The site on this riboflavin biosynthesis protein from Bacillales poses a mixed chemical problem. A helical face sets nonpolar residues (I12, M14, L16) beside the charged K11, while nearby a strand edge and turn bring K48, D51, D52 and F53 together. A binder must cover the nonpolar surface while accommodating charges of both signs.

The target sequence is: MLVKYKSAFKKIAMGLLSYMPDLKDIKTLTETIHRYEEDEKSKLYLWKKDDDFVGVIGFTEQADGTRLLEHVCVNPSFRSEGIGVKMVCTLEDRLDAKFIGNESTEPFLNNCQSHRTNLET

The starting nanobody is: QVQLQESGGGLVQAGGSLRLSCAASGSILGFAFMGWYRQAPGKQRELVAVIVAPLIEYADSVKGRFTISRDNAKNTVYLQMDSLRPEDTAVYYCNAVQFSREPGDYWGQGTQVTVSS

Predicted structure:
Amino acid sequence: MLVKYKSAFKKIAMGLLSYMPDLKDIKTLTETIHRYEEDEKSKLYLWKKDDDFVGVIGFTEQADGTRLLEHVCVNPSFRSEGIGVKMVCTLEDRLDAKFIGNESTEPFLNNCQSHRTNLET
Amino acid sequence: QVQLQESGGGLVQAGGSLRLSCAASGSILGFAFMGWYRQAPGKQRELVAVIVAPLIEYADSVKGRFTISRDNAKNTVYLQMDSLRPEDTAVYYCNAVQFSREPGDYWGQGTQVTVSS
């Protein structure tokens, strides 16, 4: 279940985002979260399973109206459950929009499209 | 419920060493954040060292002298403190945040470190 980021979740979001390869130090993590807090075009969500947050997903709406999916991370203990793909598909459905990806998020987008195609057959 | 048990504090001469330990027990999914803070008399609590997944950060005042490490099998975080100085005198607190929605912040009771000149 997607939950919108709040500042109360900052340390949890740091722990989840620390698995992103481009977030190489705690200063960069902190600056990235600060951008999600301050920039109205950047949105961060966490994925709740039962009472625990096990994933994080973030995007930025660009000047041309496209939505760049910047961050998708799942707690390593939960990665066999397809949570990354679920987050992408659920968020696209909630927003009635499609994301464009980057090097690290593109695989989740591709797998989300495959899941949608399989369900339609 | 997570519980934190600190150990290893005490009195030491300047230039000496101490090793602090903080063992976490209870229902655990894993920790988003584990670290050490300290509070000297009349000062605000300050970050000393922290682990966030593979990332480690130290306060500038302790870099090169303190080393934080983690034993995942024991759910324990350590603070090795070398070349201790009188200004390191403080109560040292273990902090952990697990991947729980509420409230997520757990603190140990604190352990006194006193460095005599």

Residues are numbered sequentially along each chain, not by an antibody scheme. All structures and binding changes here come from computational prediction, and none is measured. Each mutant carries replacements in the nanobody and is compared with the reference, the best design up to that point.

## Mutant 1: L55S, S100I

In CDR2, L55 rests against target S18, K24, D25, I26 and L29, while S100 in CDR3 only grazes the target. The modelled interface deteriorates sharply, leaving no reliable pose. Serine probably cannot cover the surface that leucine does, although S100I may contribute.

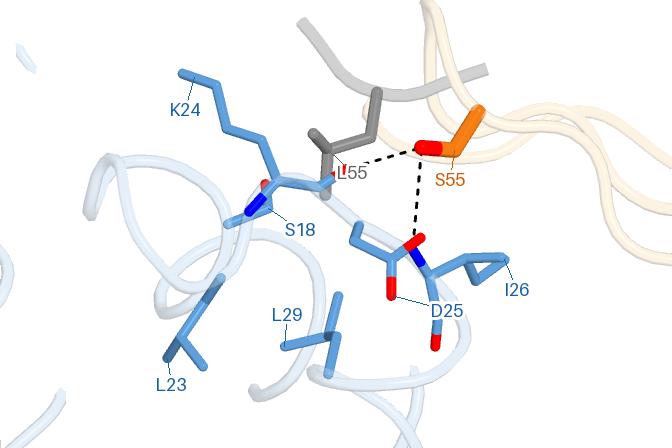
L55S beside target S18, K24, D25, I26 and L29, with the old side chain gray, the new one orange and target residues blue. Dashes in these pictures mark polar contacts in a single prediction; the description keeps to bonds found in a majority of the models.

## Mutant 2: L29W, A32H, N95D

The binder's L29 brushes target D52 and its A32 meets target I12, both from CDR1; N95 in CDR3 hydrogen-bonds to target K11. These replacements are expected to reduce affinity greatly. No dependable pose emerges, so crowding by the larger CDR1 residues is only a possibility.

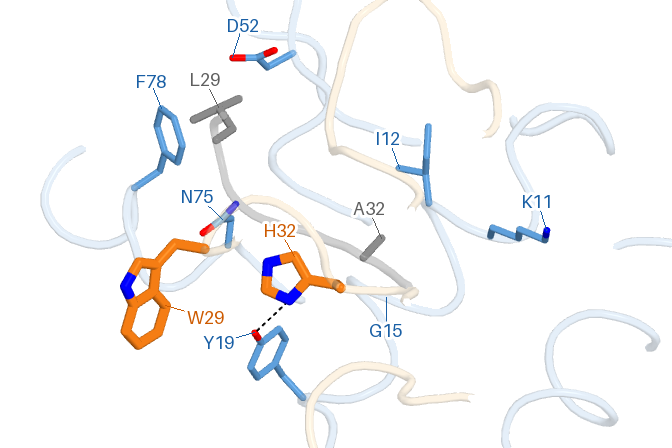
A32H and L29W near target I12, G15 and D52.

## Mutant 3: E57D, R101S

E57 in CDR2 lies against target I26. R101 in CDR3 forms a salt bridge and a backbone hydrogen bond with target D51, but sits near the positive target K48. The modelled interface improves, and this mutant becomes the reference.

D57 still meets I26. S101 keeps the backbone pairing, adds a hydrogen bond to the D51 backbone and fits against K48 and F53. Relief of charge repulsion may outweigh the lost salt bridge, though E57D could share the credit.

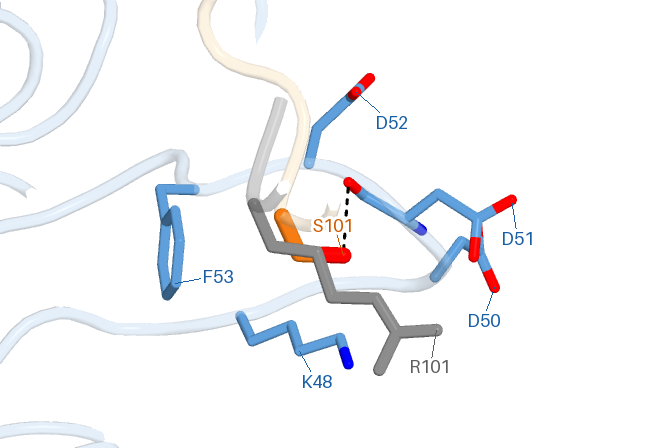
R101S among target K48, D51 and F53.

## Mutant 4: F33Q, V52N, S100L

F33 in CDR1 lies along target K11, V52 in CDR2 contacts target M14 and S18, and S100 touches the target lightly. A large loss of affinity is predicted, with no credible pose. Polar amides may be poor substitutes for the nonpolar side chains facing the helix.

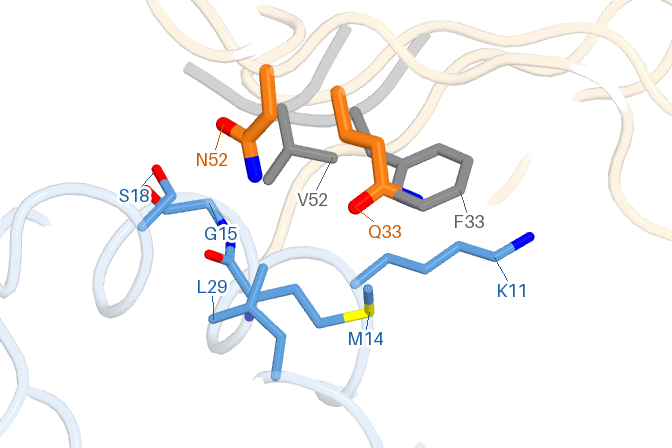
V52N and F33Q, overlaid on the earlier pose, near target K11, M14 and S18.

## Mutant 5: D57V, F99R

D57 touches target I26. F99 in CDR3 covers target G15 and L16 and pairs its backbone with target F53. The modelled interface deteriorates severely, and its geometry is uncertain. Arginine would put a charge on a nonpolar patch, a plausible but unisolated cause.

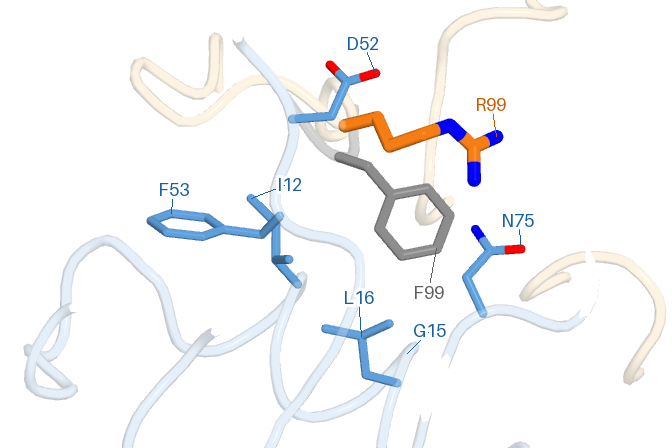
F99R near target G15, L16 and F53.

## Mutant 6: A32G, P54Y, F99W

A32 skims target K11, I12 and G15, P54 in CDR2 meets target S18 and Y19, and F99 covers target G15 and L16. The combination is expected to reduce affinity. W99 reaches I12 as well, but Y54 retains only Y19 and G32 loses its touch on K11. Those losses may offset the larger ring's coverage.

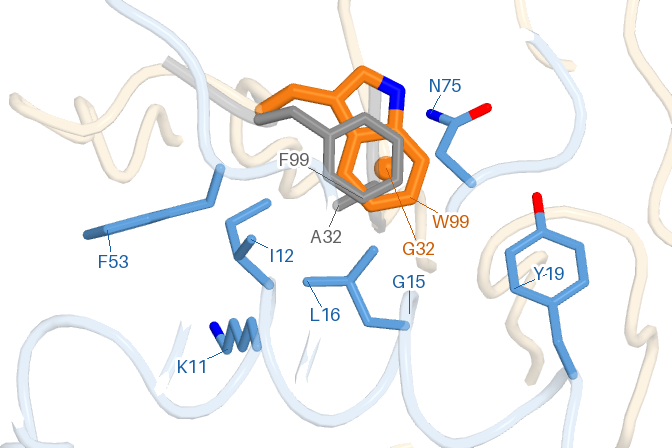
F99W and A32G near target K11, I12, G15 and L16.

## Mutant 7: L55E, V97W

L55 contacts target S18, K24 and D25; V97 in CDR3 sits against target K11 and I12. Predicted affinity falls steeply, and the binder cannot be placed reliably. Glutamate could be repelled by D25, and tryptophan may not fit the valine's space.

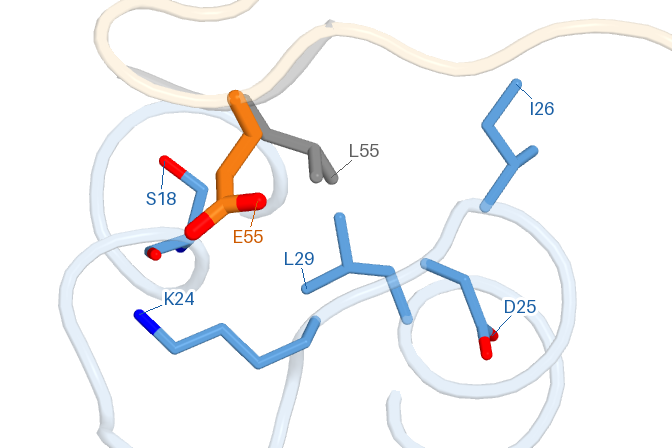
L55E, overlaid on the earlier pose, near target S18, K24 and D25.

## Mutant 8: A32F, S100N, S101Q

A32 and S100 make glancing contacts, whereas S101 bonds to target D51 and lies against target K48 and F53. The modelled interface deteriorates markedly. Q101 has no stable contact, and F32 occupies target G15 and L16, which the binder's F99 leaves for target D52. The new ring seems to displace the old one.

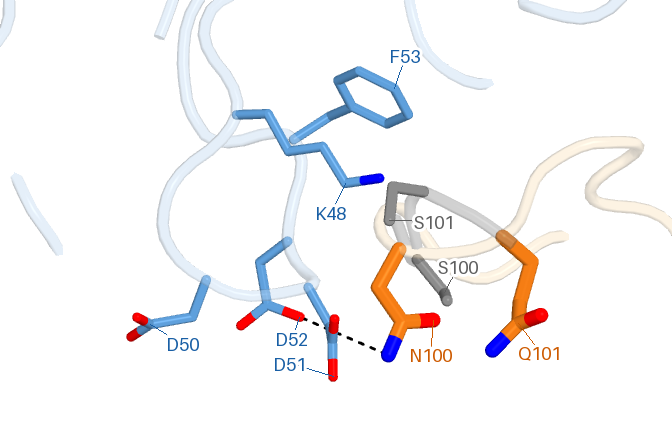
S101Q and S100N beside target K48, D51, D52 and F53.

## Mutant 9: F33G, V52I, F99Y

F33 contacts target K11, V52 target M14 and S18, and F99 target G15, L16 and F53. Affinity is expected to drop substantially. Y99 preserves the phenylalanine's contacts and I52 meets M14 and I26, but G33 has no lasting contact. Removing the ring beside K11 is the likeliest cost.

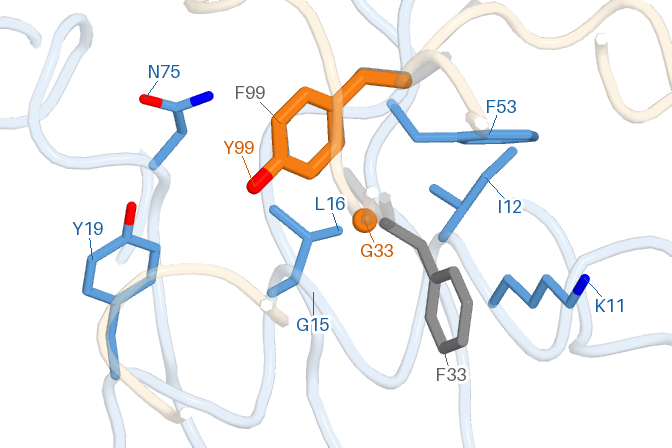
F99Y and F33G near target K11, G15, L16 and F53.

## Mutant 10: S100D, S101T

Both serines face the turn around target D51, S100 loosely and S101 through hydrogen bonds. The modelled interface deteriorates greatly, with no trustworthy pose. Aspartate may be repelled by target D51 and D52, or threonine's methyl group may crowd the turn.

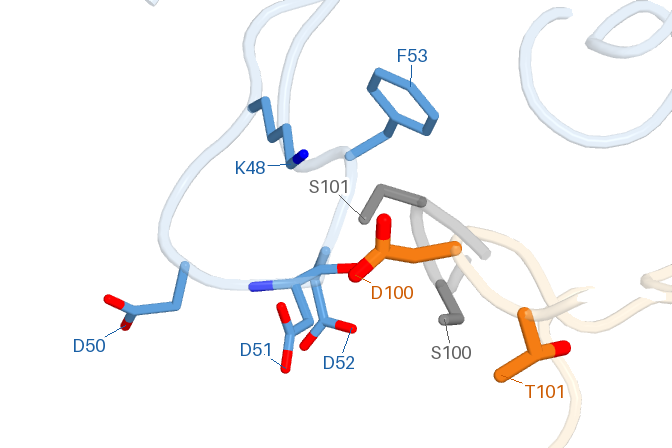
S101T and S100D, overlaid on the earlier pose, near target K48, D51 and D52.

## Mutant 11: F33S, D105I

Both old residues engage target K11, F33 by packing and D105 in CDR3 by a salt bridge. Their replacement is expected to reduce affinity sharply, and no pose is convincing. The lysine presumably loses both cover for its hydrocarbon chain and a countercharge.

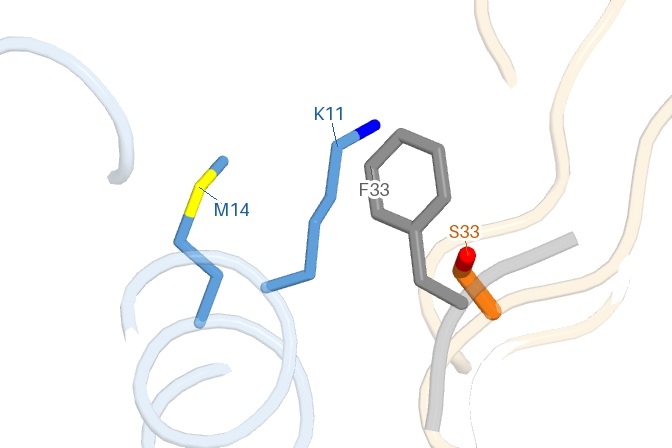
F33S near target K11 and M14.

## Mutant 12: A53S, Y58F, D105W

In CDR2, A53 nestles against target G15 and Y19, while Y58 has no persistent contact. D105 pairs with target K11. Again the modelled interface deteriorates badly and the pose is unresolved. Loss of the salt bridge, shared with the previous mutant, is a reasonable suspect.

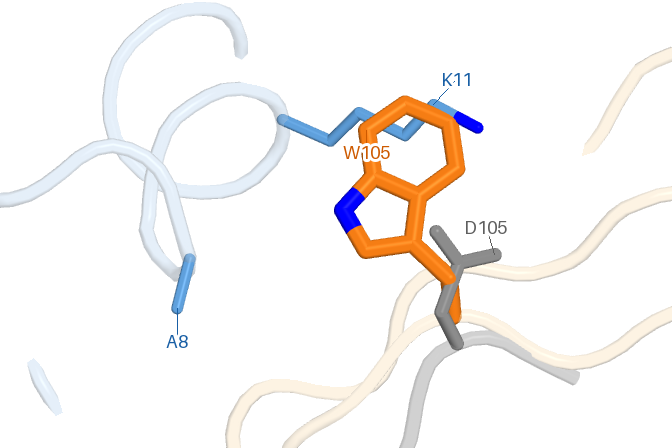
D105W, overlaid on the earlier pose, near target A8 and K11.

## Mutant 13: F99H, S101D

F99 covers target G15 and L16, and S101 sits between target K48 and D51. Much weaker binding is predicted. H99 keeps its backbone bond to target F53 but loses the helix packing. D101 gains a salt bridge to K48 yet lies close to D51, suggesting that either charge here meets a repelling neighbour.

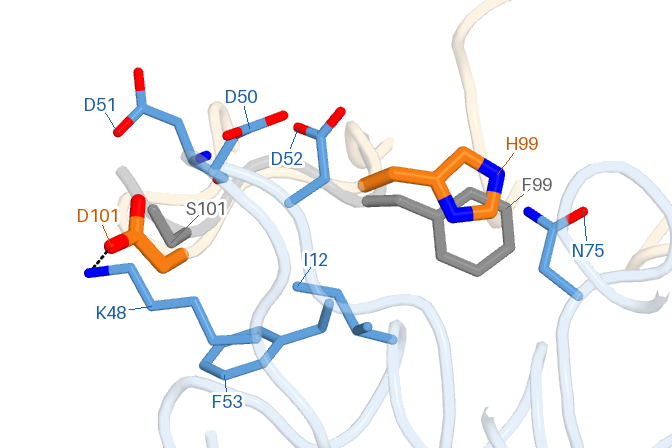
S101D and F99H near target I12, K48, D51 and F53.

## Mutant 14: P54R, F99W, P103A

P54 meets target S18 and Y19, F99 target G15 and L16, and P103 in CDR3 target F9. This set is expected to enhance affinity and becomes the reference.

R54 touches Y19, A103 leaves the surface, and W99 extends onto target I12. The binder's S101 and E102 gain a hydrogen bond and a salt bridge, respectively, to target K48. Removing P103 may let the loop settle. Since F99W also appeared in mutant 6, it does not guarantee a gain.

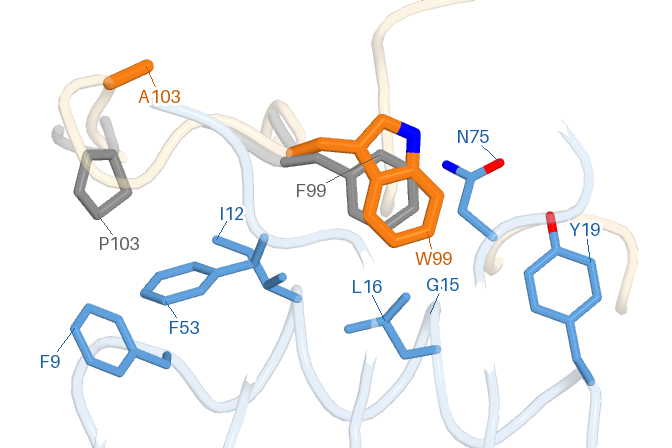
F99W and P103A near target F9, I12, G15 and L16.

## Mutant 15: W99L, S101F

W99 spans target I12, G15 and L16, while S101 hydrogen-bonds to target K48 and D51. The modelled interface deteriorates drastically. The binder adopts a different pose, with L99 against target V3, F9, K48 and F53, and F101 around target L2, Y45 and L91. The original arrangement probably cannot accommodate this exchange of sizes.

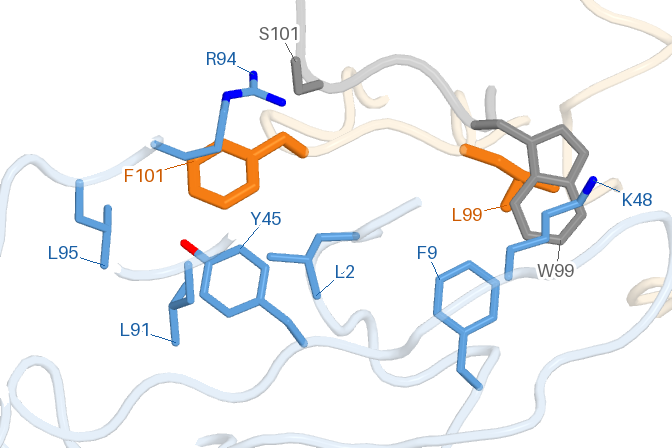
S101F and W99L, with the old binder overlaid on the new pose, near target L2, F9, Y45 and K48.

## Mutant 16: V97M, S101K

V97 contacts target K11 and I12, and S101 bridges target K48 and D51. The pair is expected to reduce affinity. M97 keeps the valine's partners, but K101 puts a positive charge near K48, which loses its salt bridge to the binder's E102. The framework residue Y37 also loses its hydrogen bond to target K11. Repulsion is a likely contributor, as with R101.

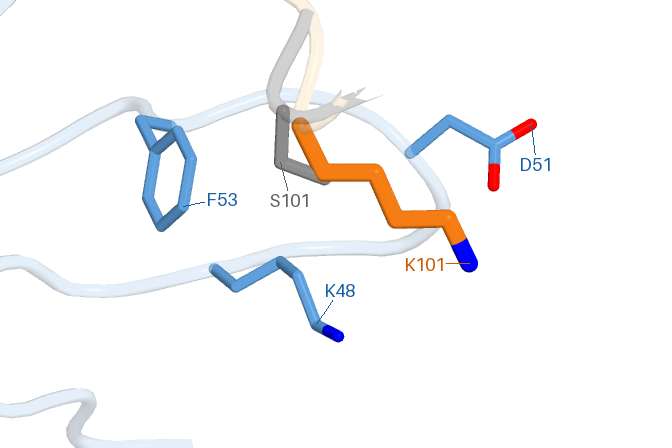
S101K beside target K48, D51 and F53.

## Mutant 17: R54L, Q98T

R54 lies against target Y19, and Q98 in CDR3 grazes target I12. The modelled interface improves, and the reference changes to this mutant. L54 and T98 touch those partners only faintly. W99 gains contact with target D52, while S100 loses a hydrogen bond to the target D51 backbone. These small shifts do not clearly explain the gain.

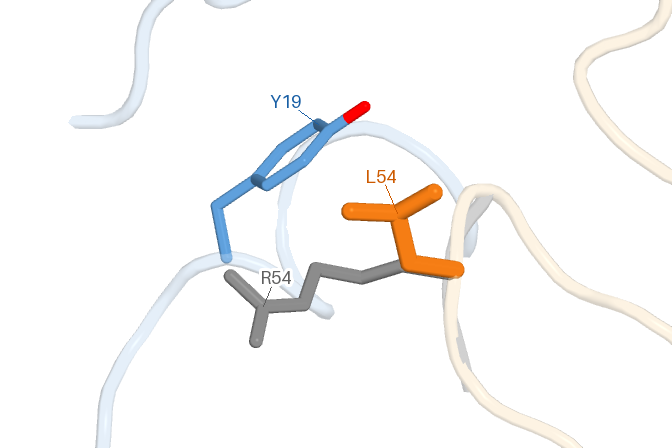
R54L beside target Y19.

## What the target asks of a binder

Mutant 17 is the best design overall, carrying P54L, E57D, Q98T, F99W, R101S and P103A relative to the start. Its interface is confidently modelled, and its expected affinity is far higher than the starting nanobody's.

Its sequence is: QVQLQESGGGLVQAGGSLRLSCAASGSILGFAFMGWYRQAPGKQRELVAVIVALLIDYADSVKGRFTISRDNAKNTVYLQMDSLRPEDTAVYYCNAVTWSSEAGDYWGQGTQVTVSS

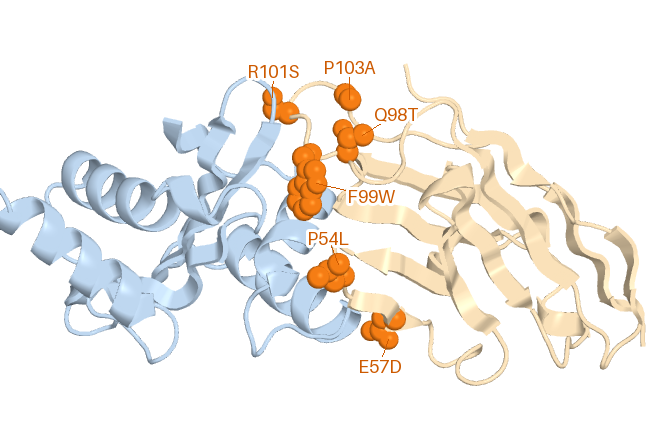
The final complex, with the target pale blue, the binder pale orange and side chains that differ from the start as orange spheres.

Because every mutant combines replacements, individual preferences remain inferences. The predictions favor surrounding target K11 with nonpolar packing from the binder's F33 and V97, hydrogen bonds from Y37 and N95, and a salt bridge from D105. They also favor nonpolar CDR2 residues, V52, A53 and L55, over the target surface from M14 to I26.

In CDR3, the favored arrangement has a large, nonpolar aromatic residue at 99, covering target I12, G15 and L16 while its backbone pairs with target F53. A small, neutral serine at 101 sits between target K48 and D51, with E102 supplying the countercharge to K48. The predictions argue against charge or bulk at binder position 101, large rings at 32, polar residues at 55 or 99, and stripping away the partners of target K11.